User: How does a binder grip a helical surface where charged side chains, which favor water, are interspersed with nonpolar ones, which favor burial? The target is tubulin-specific chaperone A from Agaricales, and the binder is a nanobody.

Target sequence: MSDDIPSIKRQLKIKTGAVSRLWKEYNMYRKEAEEQKVKVDKMIADAGDEYEIRNAQRILAESEKMIEDTSSRVGKAAVDLREIVVVAKQHPEILDDEEYLKAQEVLQESNL

Starting nanobody: EVQLVESGGGLVQAGGSLRLSCVASGIGFLSLHMAWYRQPPGNERDWVATIRGSSLYYADSVKGRFTVSRDNAKNTLYLQMNSLEPEDTATYYCWDKFDKIWGQGTLVTVSS

Structure prediction before any mutation:
Amino acid sequence: MSDDIPSIKRQLKIKTGAVSRLWKEYNMYRKEAEEQKVKVDKMIADAGDEYEIRNAQRILAESEKMIEDTSSRVGKAAVDLREIVVVAKQHPEILDDEEYLKAQEVLQESNL
Amino acid sequence: EVQLVESGGGLVQAGGSLRLSCVASGIGFLSLHMAWYRQPPGNERDWVATIRGSSLYYADSVKGRFTVSRDNAKNTLYLQMNSLEPEDTATYYCWDKFDKIWGQGTLVTVSS
Repeated sequence: MSDDIPSIKRQLKIKTGAVSRLWKEYNMYRKEAEEQKVKVDKMIADAGDEYEIRNAQRILAESEKMIEDTSSRVGKAAVDLREIVVVAKQHPEILDDEEYLKAQEVLQESNL
Repeated sequence: EVQLVESGGGLVQAGGSLRLSCVASGIGFLSLHMAWYRQPPGNERDWVATIRGSSLYYADSVKGRFTVSRDNAKNTLYLQMNSLEPEDTATYYCWDKFDKIWGQGTLVTVSS
């Protein structure tokens, strides 16, 4: 069942979408953490309120945890996609398929 | 594109329990930042609960009675509602903060 052409194409599409979306989510949390770090550094440089600085640091730590969680998910999703790409390579009629080409592109772009 | 579908709503007696489900369908999956909202008849949507990674947040009105959880293998977000009160009557929506999309809603009616 998993080796029939329509099933392979469907899996390529689904798994490519998963990697792509997780990669975007990962980068969003990286951007959030980067912005929060700048904010924390400025509050410290301005000798801001200690309680507010600790709260801002807690928010930063949460974003960093989200980065770790999404990085792990990207890795797992990429493994699943690579496995189906290996199966797809055994079928010459798939090598020019749009979903196969997208899968290769997404794997290359989301390499951690 | 990501689509969210809620289910599990219905008519229940006060004091009863319901479990709502929110499934991501199509080629999508749940983001790490999901929430439940509800819209009582004739009123605006109110926030109910949020799951952000492993962190859980609840509105004061549902704390101790409602529990949010997720099953990543099933791509499903849950809302367990216990000790239901007539004031809990509403259409319940799940919300994906990352993609900024709503589900279609599931109606919960709590009779006295």

Expert: It has to offer partners for the charges while covering the nonpolar atoms between them. All structures here are models, so every effect on binding is a prediction. Numbering runs sequentially along each chain, without an antibody scheme.

User: The starting design is the current lead. Its S31, in CDR1, grazes target R21 and E25. Does S31->L make it a less effective binder?

Expert: Yes, less effective by prediction, and the mutant has no reliable pose. Leucine may be too bulky or greasy beside those charges.

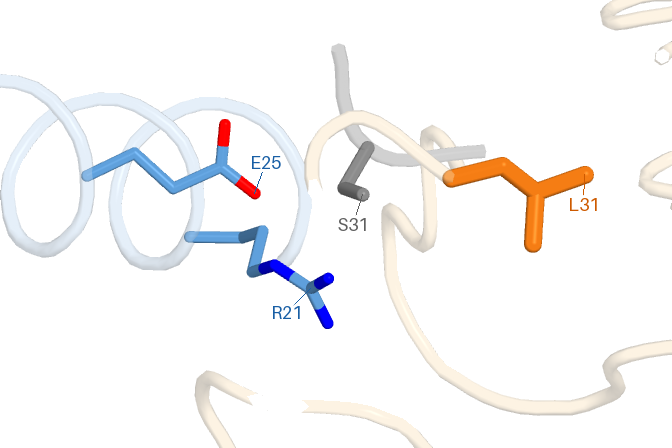
S31->L near target R21 and E25, with the old side chain gray, the new one orange and target residues blue. The close-ups each come from a single predicted structure, whose polar contacts are dashed; the text counts only contacts that most of the models share.

User: Binder L30 brushes target R21 and R73, S54 in CDR2 hydrogen-bonds to target K65, and F98 in CDR3 rests against target R21, K24, E25 and M28. What do L30->D, S54->E and F98->L together do to binding?

Expert: Predicted binding weakens, and the placement is uncertain. Adding acids near basic target residues does not suffice here, though no single mutation can be blamed.

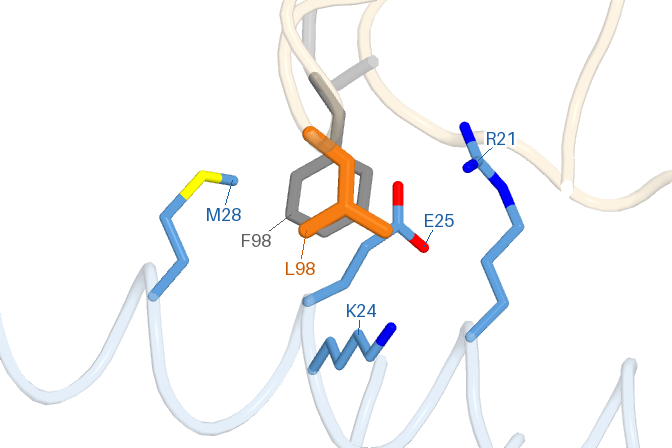
F98->L with target R21, K24, E25 and M28.

User: Binder L32, in CDR1, lies against target M66, D69, T70 and R73, and its backbone hydrogen-bonds to target E25. Which way, if any, does L32->Y move binding?

Expert: Downward in the model, with no dependable pose. The aromatic ring plausibly fits poorly in the space leucine fills.

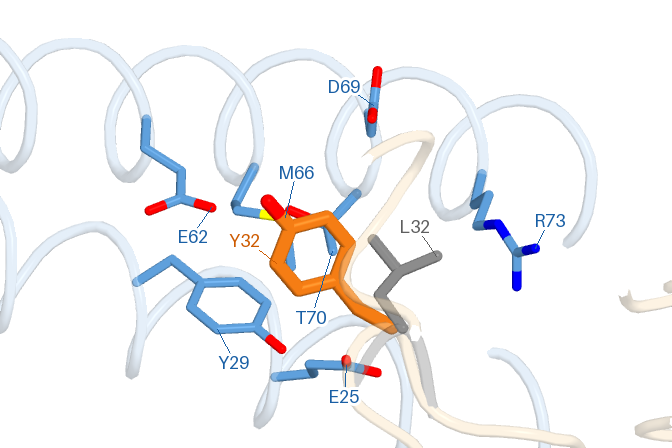
L32->Y laid onto the lead's pose, with target E25, M66, D69, T70 and R73.

User: Do L32->N, S54->G and Y57->L compromise recognition? Besides L32's packing, they involve the hydrogen bonds from binder S54 to target K65 and binder Y57 to target E62.

Expert: Yes, predicted recognition suffers, and no clear complex emerges. Losing both hydroxyls and a nonpolar contact could all contribute.

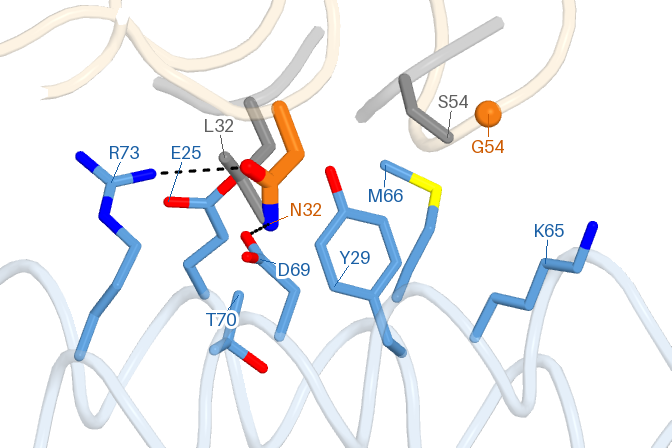
L32->N and S54->G with target E25, K65, M66 and D69.

User: In CDR2, G53 just reaches target M66 and D69, and S55 skims target E62. Binder F98 covers the stretch from target R21 to M28. Is G53->A with S55->L and F98->V better, worse or a tie?

Expert: Better, by a large predicted margin, so this mutant becomes the current lead. Binder A53 packs against target M66, and L55 against target E62. Binder V98 touches target K24 and E25, with a backbone hydrogen bond to K24.

Nearby, binder K97 gains contact with target M28, and binder D99 forms a salt bridge with target K24. Target R73 loses its contact with binder L32 but also its like-charged neighbor, framework R70. The smaller valine may let CDR3 settle closer, but the three mutations are not separated here.

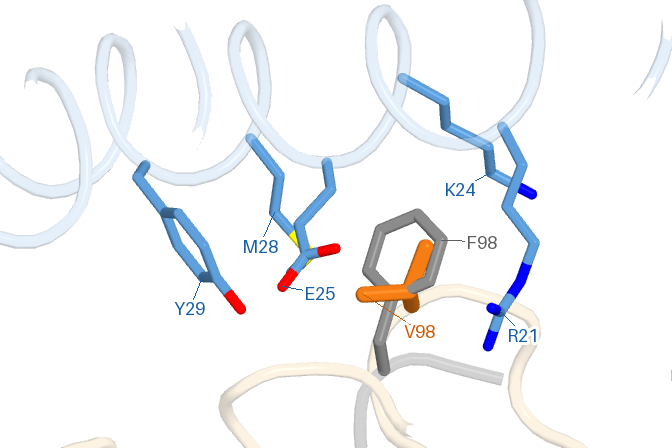
F98->V with target R21, K24, E25 and M28.

User: Binder L32 now sits against target Y29 and M66, keeping its backbone bond to target E25. Does L32->D make the binder less effective?

Expert: Yes, far less in the prediction, with no trustworthy pose. Aspartate would bring a charge against nonpolar surface, close to the acidic target E25 and D69.

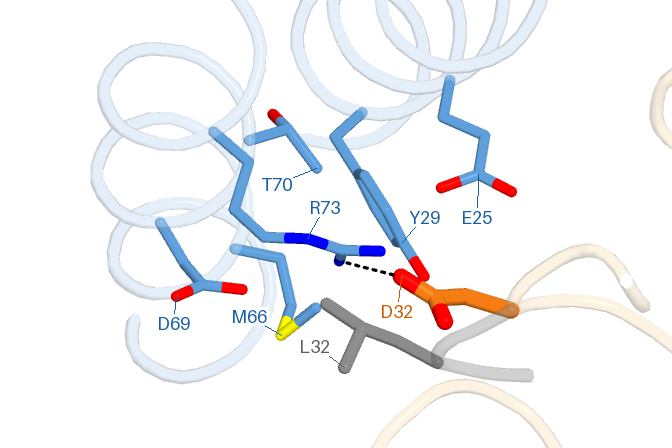
L32->D with target E25, Y29, M66 and D69.

User: In CDR1, F29 lies over target A18, R21 and L22, and its backbone hydrogen-bonds to R21. What follows from F29->S?

Expert: Computed binding becomes much weaker, and the pose is unresolved. Serine retains the backbone groups, so the likely loss is the ring that covers this largely nonpolar patch.

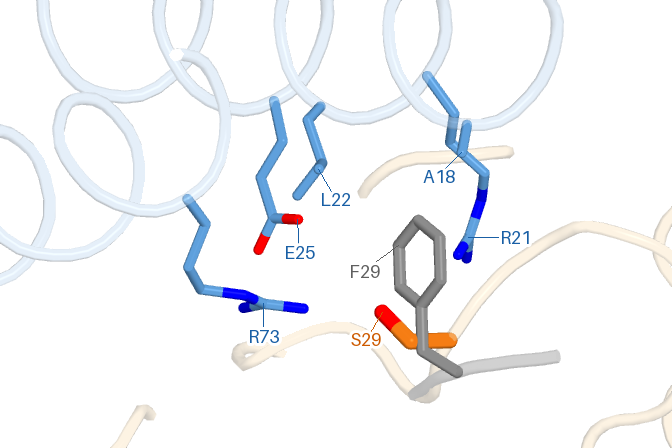
F29->S laid onto the lead's pose, with target A18, R21 and L22.

User: Where does L32->R send binding, replacing the leucine against target Y29 and M66?

Expert: Sharply downward, as modeled, without a settled pose. Arginine could in principle pair with nearby acids, but since both charges fail here, nonpolar fit seems to matter more.

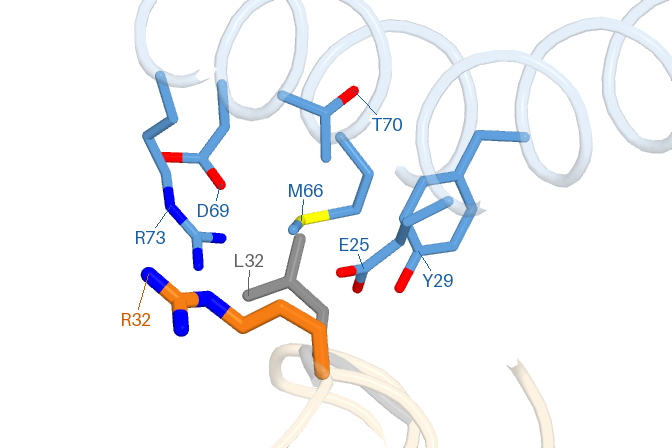
L32->R with target E25, Y29, M66 and D69.

User: Binder I27, in CDR1, contacts target G17, A18 and R21, L32 contacts target Y29 and M66, and K97 contacts target M28. Do I27->Y, L32->H and K97->Y compromise recognition?

Expert: Yes, severely in the prediction, and no convincing complex forms. Three new rings may crowd the interface, but their separate effects are unknown.

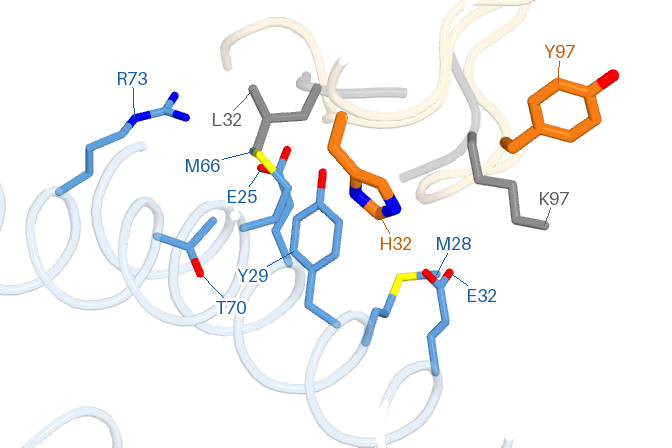
L32->H and K97->Y with target M28, Y29, E32 and M66.

User: Binder L30 hardly reaches target R73, L55 leans on target E62, and D99 makes salt bridges with target R21 and K24. How would you tag L30->Y with L55->D and D99->E: better, worse or tie?

Expert: Worse, by a wide computed margin, with an uncertain pose. Binder D55 might repel target E62, and the longer E99 might misalign the salt bridges. The tyrosine could also contribute.

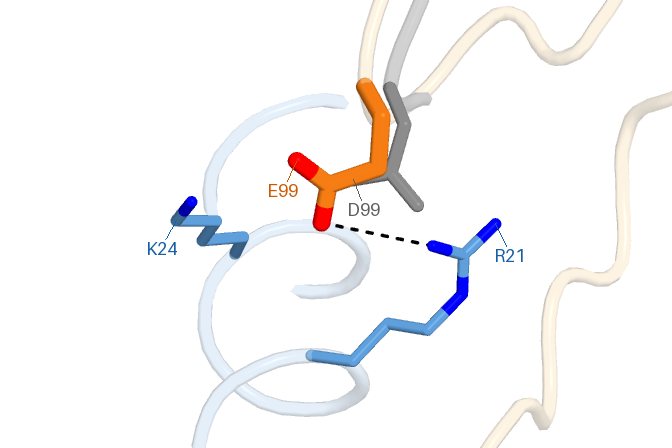
D99->E with target R21 and K24.

User: Does L30->H alone, at that glancing contact with target R73, leave the binder less effective?

Expert: Yes, it is predicted to be much less effective, and it lacks a reliable pose. So faint a contact does not explain this. Perhaps leucine supports the shape of CDR1.

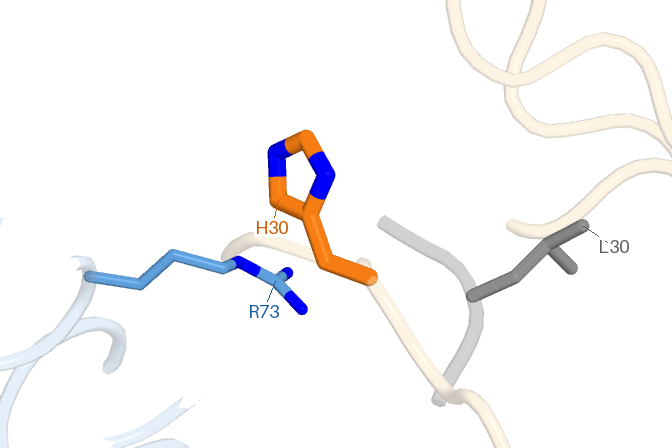
L30->H laid onto the lead's pose, with target R73.

User: Binder H33 grazes target Y29. Binder R52 forms a salt bridge with target E32, hydrogen-bonds to S63 and packs against M66, while binder V98 meets target K24 and E25. What is the consequence of H33->M, R52->F and V98->Q?

Expert: Expected binding is far weaker, with no clear placement. Phenylalanine cannot replace arginine's polar bonds, which makes it a suspect, although the mutations come together.

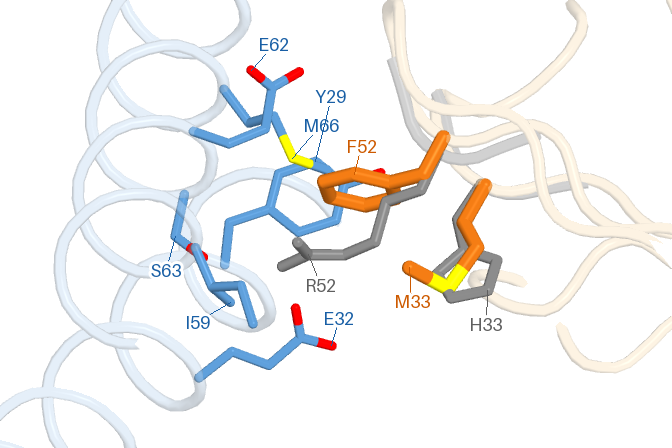
R52->F and H33->M laid onto the lead's pose, with target Y29, E32, S63 and M66.

User: L32->I swaps the leucine against target Y29 and M66 for its isomer. In what direction, if any, does binding move?

Expert: Steeply downward in the prediction, with no dependable pose. Isoleucine is similarly nonpolar but branches nearer the backbone. Taken with the other substitutions here, this suggests that leucine's shape matters as well as its greasiness.

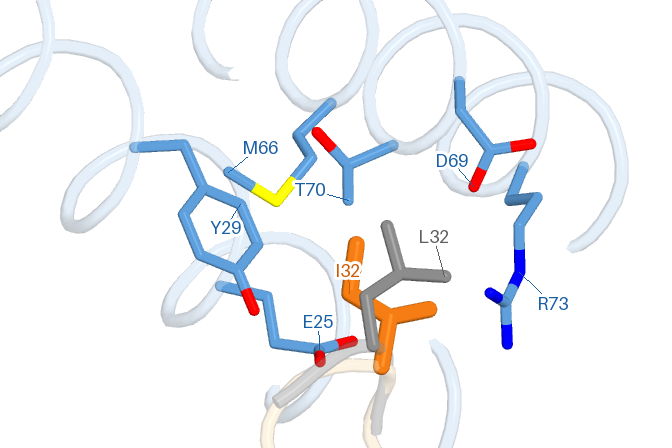
L32->I with target E25, Y29 and M66.

User: Binder V98 packs against target K24 and E25, its backbone bonded to K24. Does V98->K compromise recognition?

Expert: Yes, modeled recognition drops greatly, and the pose is uncertain. Lysine could reach target E25, but its charge would also approach target R21 and K24. A compact, neutral side chain probably suits this spot better.

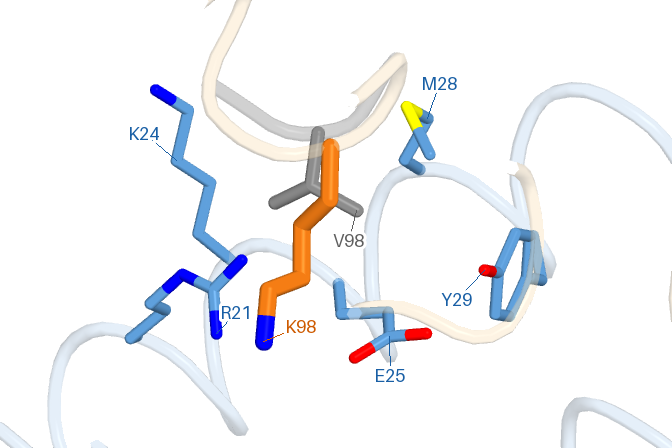
V98->K laid onto the lead's pose, with target R21, K24 and E25.

User: Binder A53 presses against target M66. Is A53->G, which restores the starting residue, better, worse or a tie?

Expert: Better, and by a lot in the prediction, making this the current lead. Glycine only brushes target E62 and M66, so added contact does not explain the gain. It may relieve crowding or let CDR2 bend more favorably. The earlier improvement therefore seems to come from S55->L, F98->V or both.

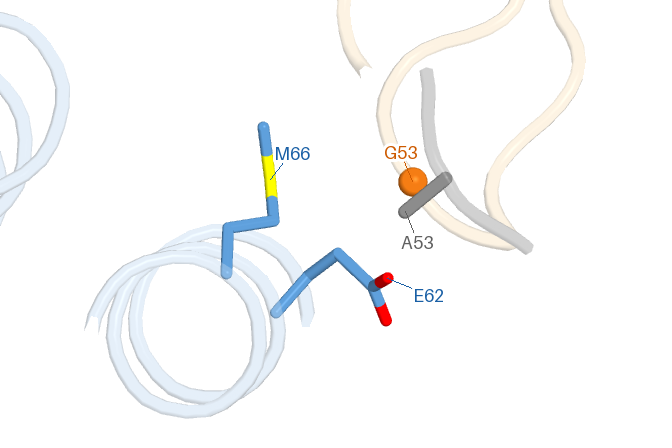
A53->G with target E62 and M66.

User: Binder L55 rests on target E62. Does L55->K make the binder less effective?

Expert: Yes, predicted binding is weaker. Lysine still packs against E62 but forms no salt bridge, despite the opposite charge. Leucine may simply cover the glutamate's nonpolar stem better.

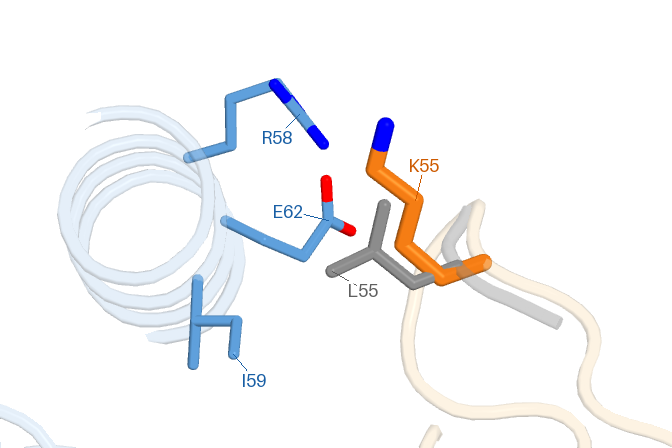
L55->K with target R58, I59 and E62.

User: Which design is best overall?

Expert: The current lead, which differs from the start only by S55->L and F98->V. Its predicted binding is far better, and its modeled interface is confident.

Final nanobody: EVQLVESGGGLVQAGGSLRLSCVASGIGFLSLHMAWYRQPPGNERDWVATIRGSLLYYADSVKGRFTVSRDNAKNTLYLQMNSLEPEDTATYYCWDKVDKIWGQGTLVTVSS

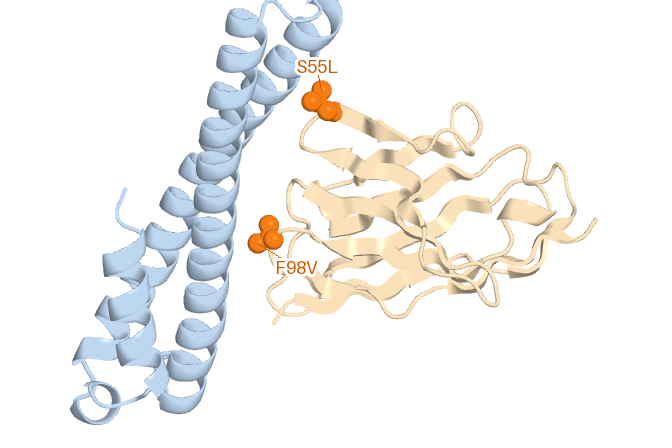
The final complex, with the target pale blue, the binder pale orange and side chains that differ from the start as orange spheres.

User: What does this target want from a binder?

Expert: The predictions favor closely fitting nonpolar side chains alongside well-placed charges. In CDR1, they favor the ring of F29 over target A18, R21 and L22, and leucine specifically at position 32, against target Y29, M66 and D69. Binder L30 and S31 are worth keeping despite their sparse contacts.

In CDR2, they favor glycine at 53 and leucine at 55, beside target E62. The final model also has binder S54 hydrogen-bonded to E62, and binder R52 paired with target E32.

In CDR3, they favor a compact valine at 98. Around it, binder D96 pairs with target R21, D99 with target R21 and K24, and K97 with target E32, though none of these salt bridges is probed alone.

The predictions argue against replacing binder L32, shrinking F29 to serine, adding even a methyl at 53, or placing lysine at 55 or 98 merely because a target acid is nearby.